# Substitutions in a minibinder against a Psychrosphaera flavodoxin domain-containing protein

The target is a flavodoxin domain-containing protein from Psychrosphaera.

Target sequence: MIYIYVGTETGTAEYVADELIDVLNEHDLAHQLVENDELPDVNNGDIWLFCTSTHGAGEVPNNLKPIYNMLLSKDSLEGLKHLVIGLGDSSYDTFCHAAKAIHTTLINKGSASVSEPILADAMSDELPEDLIIPQFNALISDLS

Starting minibinder sequence: GLEEQLAAAQRELAALMEEEERLYAEYKAKGGTSPELKAQIKEVMAKMEEVVGRIEQLKLRIAQ

Backbone model:
Amino acid sequence: MIYIYVGTETGTAEYVADELIDVLNEHDLAHQLVENDELPDVNNGDIWLFCTSTHGAGEVPNNLKPIYNMLLSKDSLEGLKHLVIGLGDSSYDTFCHAAKAIHTTLINKGSASVSEPILADAMSDELPEDLIIPQFNALISDLS
Amino acid sequence: GLEEQLAAAQRELAALMEEEERLYAEYKAKGGTSPELKAQIKEVMAKMEEVVGRIEQLKLRIAQ
């Protein structure tokens, strides 16, 4: 099962997540968009997919802070796999800090990453989904 | 005052988010390749980031 968490202040990461869900549906991969402040029990083969922007001083968006605090409180996430997708702006020192913080926390708790975080830079002329979706498609066989 | 400025910025952000949704819907309806619509979406995204920054600053000032 792929559990999807979205962090956003502007809704942009939600549009990216909709594109990710379309890809998952095209490949018949079971998934759930988690819209409450709960972490599921870790089962072997589960994947937690985080799609988050970075705002302010590099903090996790307000709607994702309860989940991030729960991650920090976990003793172990052994057996979990994850993938982090970050939206940021490389003109700031805090470029994708939220995504990187989540990724580092998951690694430190024993989760295995499917790949390095996929990052989209607002300084690009491309839409964030156009930067992210090709890389996500290249990883699809690792999500099954 | 500061509370009124915050409420105004929050309304501005909500309006920009609605505009982004409308532009994305039009962009997708036209095949997802229009350079003009892509540029408009990027412009709205930049405006939203500016307004979010202003909201954060207003919240800090109100908390003082």
């Amino acid at each position: 099962m792929i559990y999807i968490y979205v962090g956003t202040e502007t809704g942009t990461a939600e549009y990216v997540a909709d594109e990710l869900i379309d890809v998952l549906n095209e490949h018949d991969l079971a998934h759930q968009l988690v819209e409450n402040d709960e972490l599921p029990d870790v089962n072997n083969g589960d994947i937690w997919l985080f799609c988050t922007s970075t705002h302010g001083a590099g903090e996790v968006p307000n709607n994702l802070k309860p989940i991030y605090n729960m991650l920090l409180s976990k003793d172990s996430l052994e057996g979990l796999k994850h993938l982090v997708i970050g939206l940021g702006d490389s003109s700031y020192d805090t470029f994708c800090h939220a995504a990187k913080a989540i990724h580092t926390t998951l690694i430190n708790k024993g989760s295995a990453s499917v790949s390095e975080p996929i990052l989209a830079d607002a300084m690009s002329d491309e839409l964030p989904e156009d930067l992210i979706i090709p890389q996500f498609n290249a990883l699809i066989s690792d999500l099954s | 005052g500061l509370e009124e400025q915050l409420a105004a910025a929050q309304r501005e952000l909500a309006a920009l988010m609605e505009e982004e949704e409308r532009l994305y819907a039009e962009y997708k309806a036209k095949g997802g390749t229009s350079p003009e619509l892509k540029a408009q979406i990027k412009e709205v995204m930049a405006k939203m980031e500016e307004v979010v920054g202003r909201i954060e600053q207003l919240k800090l000032r109100i908390a003082q």

All structures and binding effects described here are computed predictions, not experimental measurements.

## 1. K28L

Predicted affinity following K28L, in binder helix 1, turns out far lower than for the starting design, which remains the reference. K28 forms a salt bridge with target E19, whereas the mutant cannot be placed reliably on the target. Leucine offers the carboxylate no positive partner, which suggests that this charge pair helps anchor the binder.

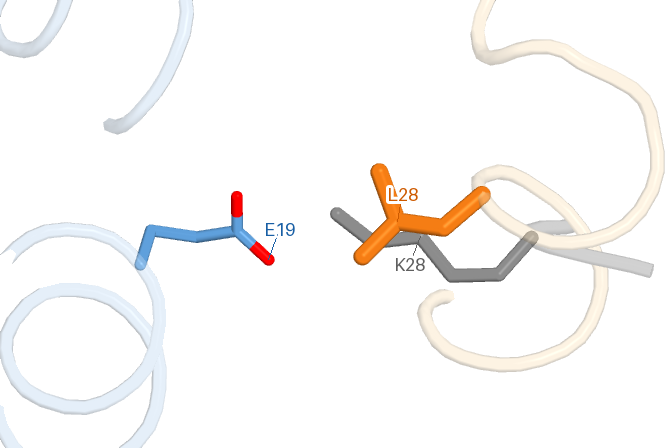
K28L near target E19, with the old side chain in gray, the new one in orange and the target in blue. The close-ups each come from a single predicted structure, whose polar contacts are dashed; the discussion ignores those that don't recur across predictions.

## 2. V52F

Variant V52F, assessed against the target, shows a predicted gain in affinity. V52, in binder helix 2, only grazes target T10 and H55, while F52 packs against E9 and H55. The larger ring probably reaches loop surface that valine is too short to cover. This mutant becomes the reference.

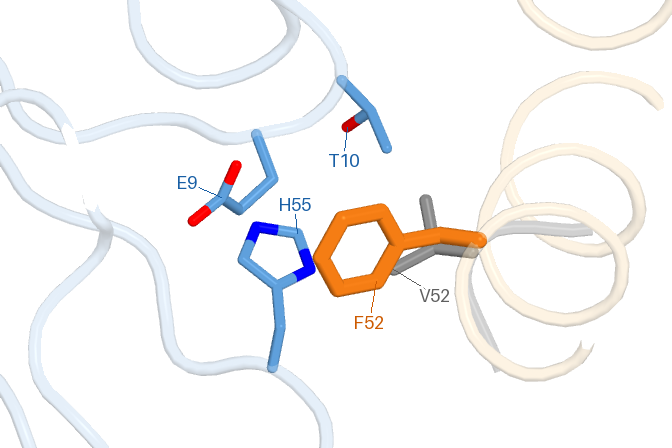
V52F beside target E9, T10 and H55.

## 3. L13Q and K42N

The L13Q/K42N mutant, modelled with the target, appears to be a much weaker binder and is discarded. In the reference, L13 of helix 1 lightly brushes target E9 and T10. K42 of helix 2 hydrogen-bonds to the target backbone at A122, S124 and E126 and rests against E126 and L127. The mutant has no dependable binding pose. Shortening the well-connected lysine is the likelier cause, but the two substitutions are not separated here.

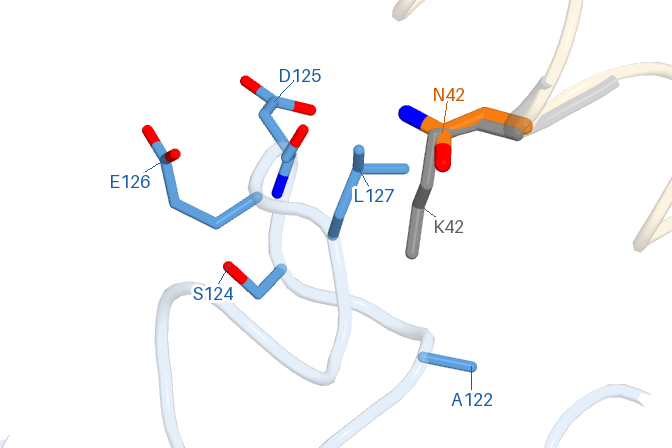
K42N, overlaid on the reference pose, with target A122, S124, D125, E126 and L127.

## 4. I41L

Computed affinity after I41L is essentially unchanged. Both side chains at this helix 2 position lie against target L127, and in the mutant binder M45 also reaches L127. The site seems to accept either branching pattern in a hydrophobic side chain of this size. The reference keeps I41.

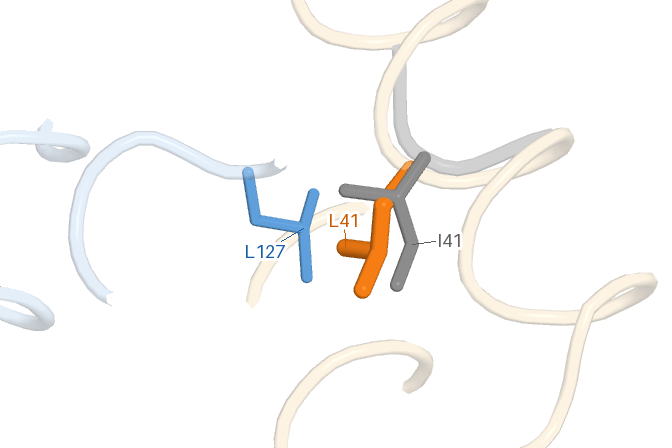
I41L next to target L127.

## 5. M48F

Evaluated against the target, M48F gives a large predicted loss in affinity. M48, in helix 2, sits against target T10, and no reliable complex emerges with phenylalanine in its place. A rigid, wide ring may fit poorly beside this loop where a flexible, unbranched chain can adapt. M48 is retained.

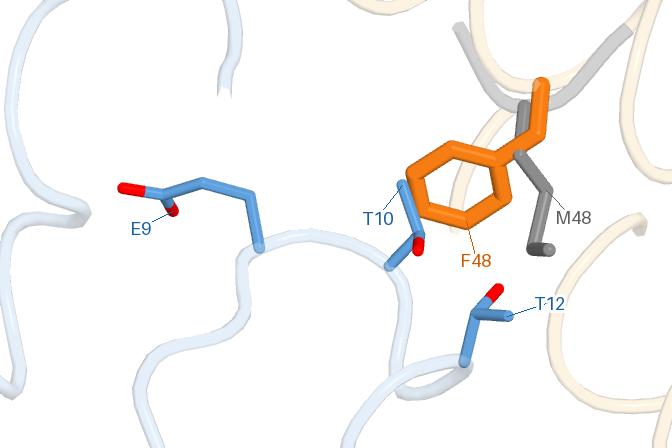
M48F with target E9, T10 and T12.

## 6. K42E

In the modelled complex, K42E appears to bind far more weakly, and it is not kept. The mutant finds no well-defined pose. Lysine donates hydrogen bonds to the target backbone at A122, S124 and E126, which glutamate cannot do, and a negative charge is probably repelled by target D125 and E126. Together with mutant 3, this points to a need for a long, positively charged donor.

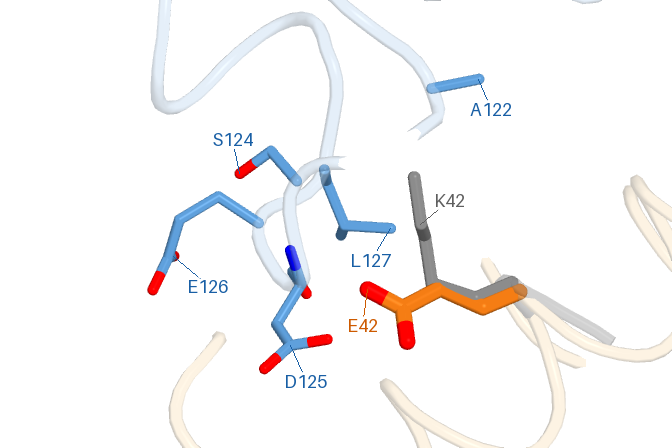
K42E, superimposed on the reference pose, with target A122 and S124 through L127.

## 7. F52M

Affinity following F52M is predicted to be lower. Methionine keeps the contact with target E9 but packs against T10 instead of H55, and binder E49 loses its hydrogen bond to H55. The aromatic ring may therefore both cover the histidine and support the neighbouring polar contact. F52 stays in the reference.

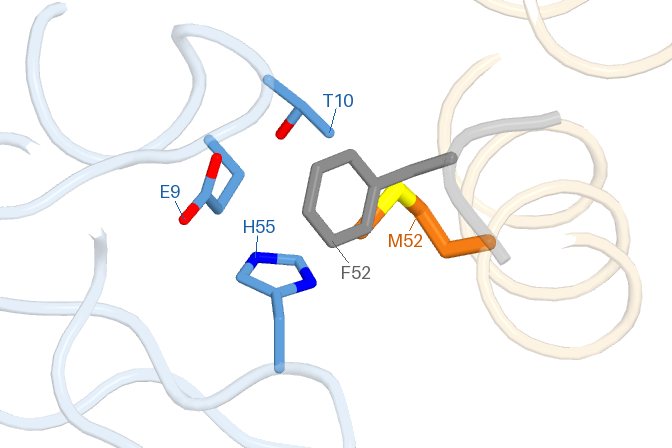
F52M among target E9, T10 and H55.

## 8. Y24K

Variant Y24K shows a computed gain in affinity for the target and becomes the reference. Y24, in helix 1, packs against target Y15, L127 and E129 and hydrogen-bonds to E129. K24 still lies along Y15 and now forms a salt bridge with E129.

Elsewhere, binder E49 gains a hydrogen bond to target T10, and F52 gains packing there. Binder E20 loses its contacts with target T12 and Y15, and M45 no longer touches T12. The new charge pair plausibly helps outweigh these losses on such an acidic surface.

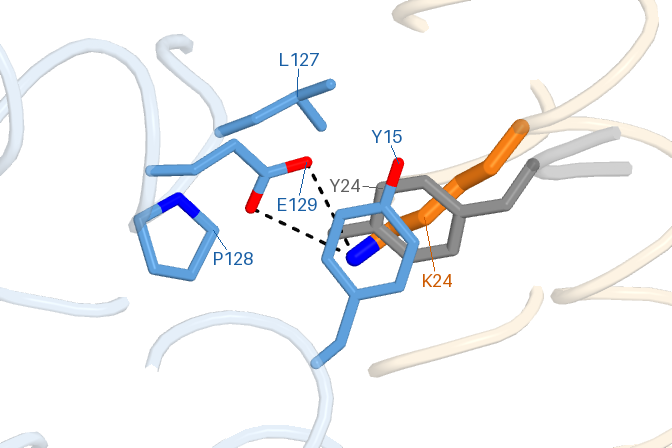
Y24K with target Y15, L127, P128 and E129.

## 9. M45H

The M45H mutant, modelled in complex with the target, is seemingly a weaker binder. M45, in helix 2, rests on target P128, whereas histidine hydrogen-bonds to target T12. Binder K42 also loses its bond to the backbone of target E126. The new polar contact apparently does not repay these losses, and the reference keeps methionine.

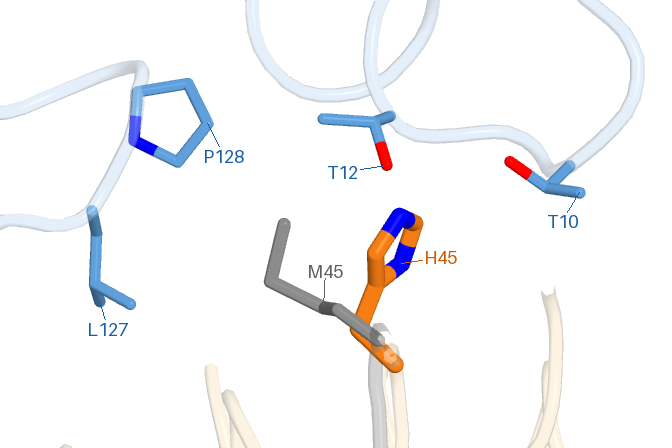
M45H with target T10, T12, L127 and P128.

## 10. Y27E

Predicted affinity after Y27E falls sharply. Y27, in helix 1, covers target L127, and the mutant cannot be positioned with confidence. Glutamate removes an aromatic surface suited to leucine and brings negative charge near target E129 and D130, so lost packing and repulsion may both contribute. Y27 is retained.

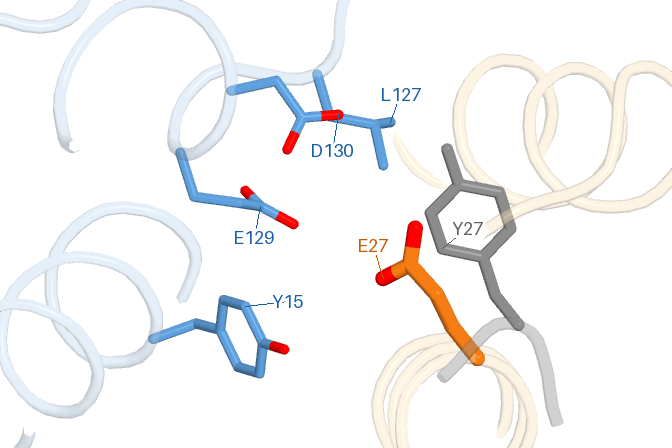
Y27E near target Y15, L127, E129 and D130.

## 11. M17L

Assessed against the target, M17L gives a predicted loss in affinity and is dropped. M17, in helix 1, packs against target T10, while leucine only skims T10 and G11. Both side chains are hydrophobic, so the difference probably lies in the reach and flexibility of methionine.

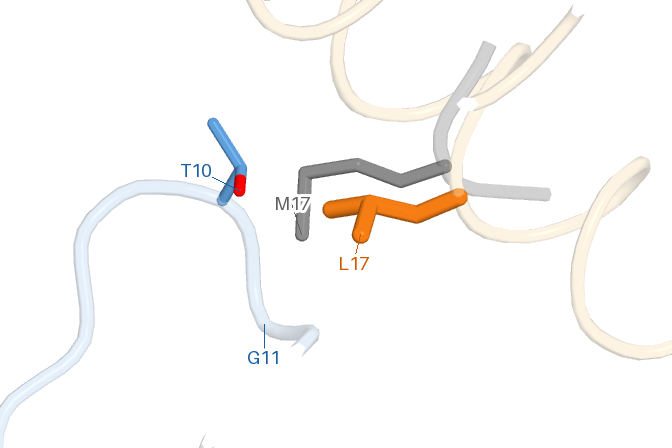
M17L beside target T10 and G11.

## 12. E21K

The E21K mutant appears to be a stronger binder when modelled with the target, and it becomes the reference. Neither side chain at this helix 1 position makes a persistent target contact. Binder E20 regains its hydrogen bond to target T12 while E49 loses its bond to T10, an exchange that does not clearly explain the result. Replacing a negative charge with a positive one may improve longer-range attraction to the acidic target.

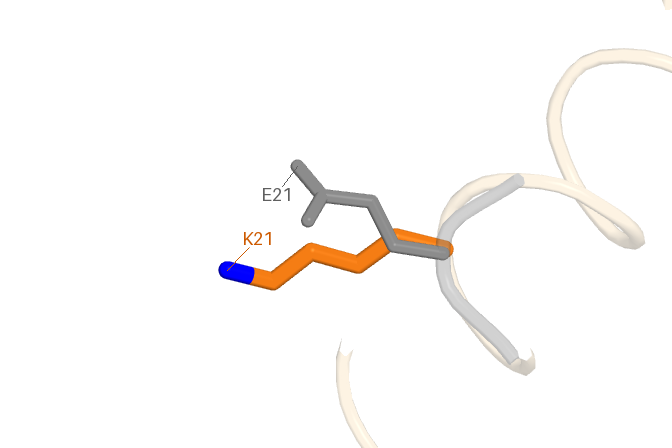
E21K, with no target residue close enough to be drawn.

## 13. K28L and E49L

Modelled affinity following K28L and E49L together turns out much lower. L28 gives up the salt bridge to target E19 and scarcely meets Y15. In helix 2, L49 gives up the hydrogen bond to target H55 and makes only glancing contact with T10 and H55. The bond from binder E20 to target T12 also disappears.

Neither leucine replaces its lost polar interaction with substantial packing. Because K28L alone is already very damaging in mutant 1, the cost of E49L is uncertain. Neither substitution is kept.

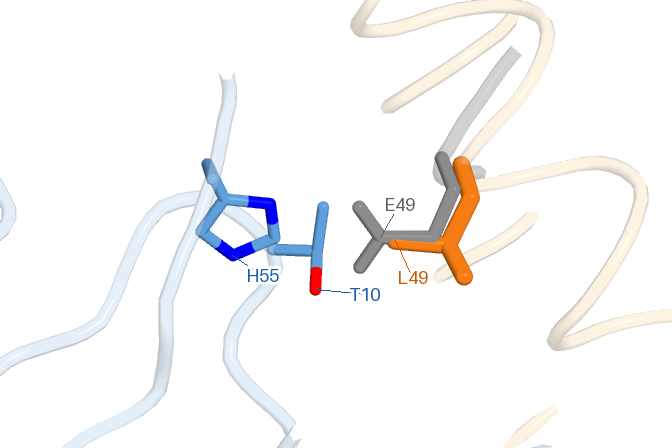
E49L with target T10 and H55.

## 14. K38H

Variant K38H shows no appreciable change in predicted affinity. K38, in helix 2, forms a salt bridge with target E126 and leans on L127. Histidine keeps the L127 contact, packs against target D125 and hydrogen-bonds to its backbone, while binder K42 loses its bond to target A122. The gains and losses seem to balance, suggesting that this salt bridge is replaceable. The reference keeps K38.

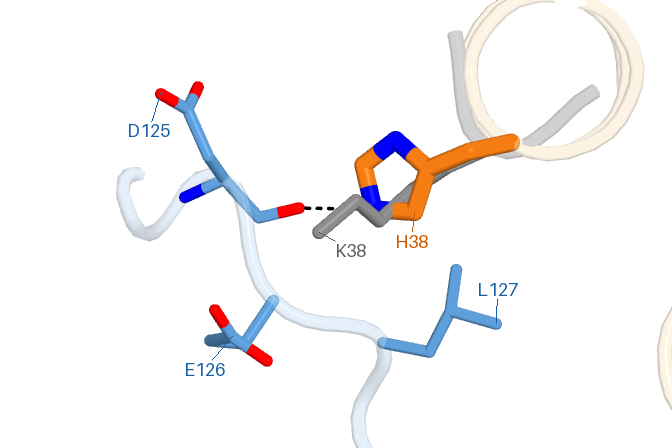
K38H alongside target D125, E126 and L127.

## 15. M17W and F52N

Modelled on the target, the M17W/F52N mutant seems to bind more weakly and is set aside. W17 contacts target G11 and Y15 in place of T10. N52 retains T10 but loses the packing of F52 against target E9 and H55. Binder E49 also loses its hydrogen bond to H55, and binder E56 lies close to the like-charged target E9. The changes echo mutants 7 and 11, so either substitution could be responsible.

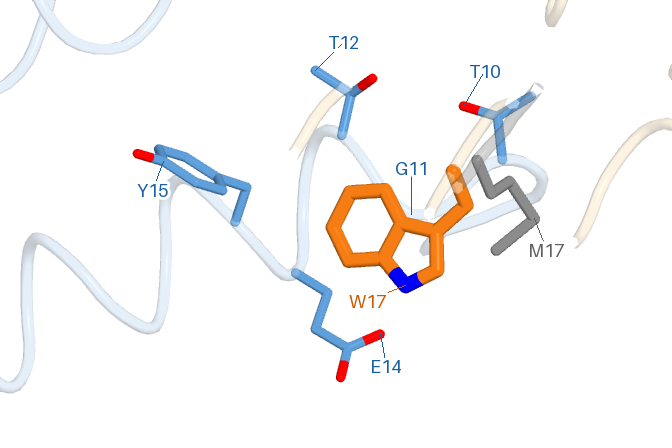
M17W with target T10, G11, T12, E14 and Y15.

## 16. K38R and M48K

Predicted affinity following K38R and M48K turns out higher, and both are carried forward. R38 exchanges the salt bridge with target E126 for a hydrogen bond to the D125 backbone and still touches L127. K48 preserves the packing against target T10 and adds hydrogen bonds to the T10 backbone and to T12. Binder L13 now packs against T10 and E49 hydrogen-bonds to it, while E20 loses its bond to T12.

Unlike the phenylalanine of mutant 5, lysine is as slender as methionine and ends in a donor group, which plausibly suits this threonine-containing loop. Neither substitution is tested alone, so the gain belongs to the pair.

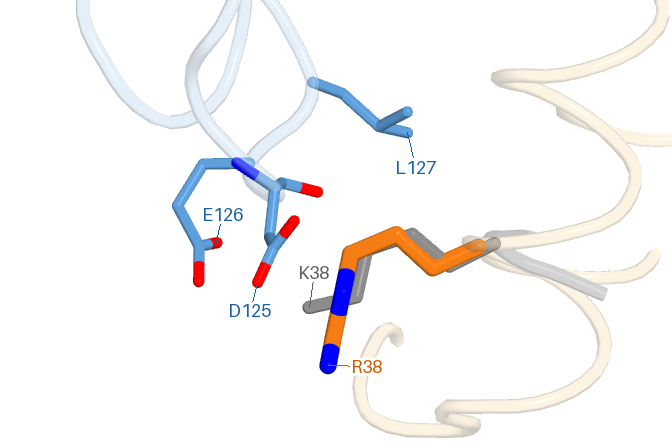
K38R alongside target D125, E126 and L127.

## The best design

Mutant 16 is the best design overall, carrying E21K, Y24K, K38R, M48K and V52F. It is predicted to bind far better than the starting design, and its interface is modelled with confidence.

Final sequence: GLEEQLAAAQRELAALMEEEKRLKAEYKAKGGTSPELRAQIKEVMAKKEEVFGRIEQLKLRIAQ

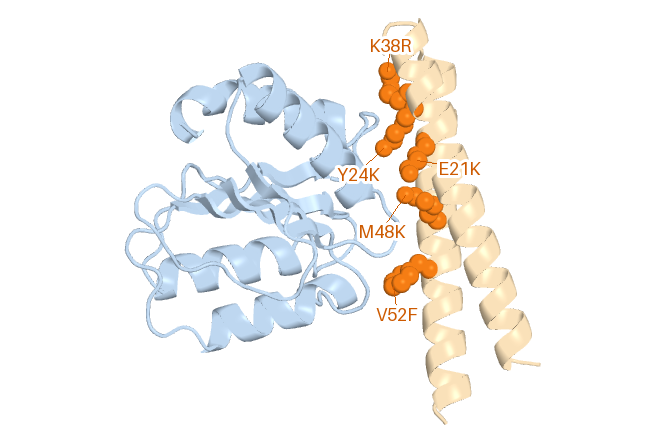
The whole final complex, with the target in pale blue, the binder in pale orange and the side chains that differ from the start as orange spheres.

## What the target favors in a binder

The predictions favor long, positively charged side chains facing this acidic target. Binder K24 and K28 pair with target E129 and E19, while K42 and R38 donate hydrogen bonds to the backbone of the target loop spanning A122 to E126. Position 38 tolerates several donors, and lysine is preferred to glutamate at position 21 even without direct contact.

Target L127 and P128 call for nonpolar cover, supplied by the ring of binder Y27, isoleucine or leucine at 41, and methionine at 45. Around target T10, the models favor flexible, unbranched side chains: methionine at binder position 17, and methionine or lysine at 48, the latter tested only with R38. Target H55 is best served by aromatic F52 beside the hydrogen-bonding E49.

The predictions argue against acidic residues at binder positions 27 and 42, leucine in place of K28, and a bulky ring at 48. Smaller penalties follow leucine at 17, histidine at 45 and loss of the ring at 52.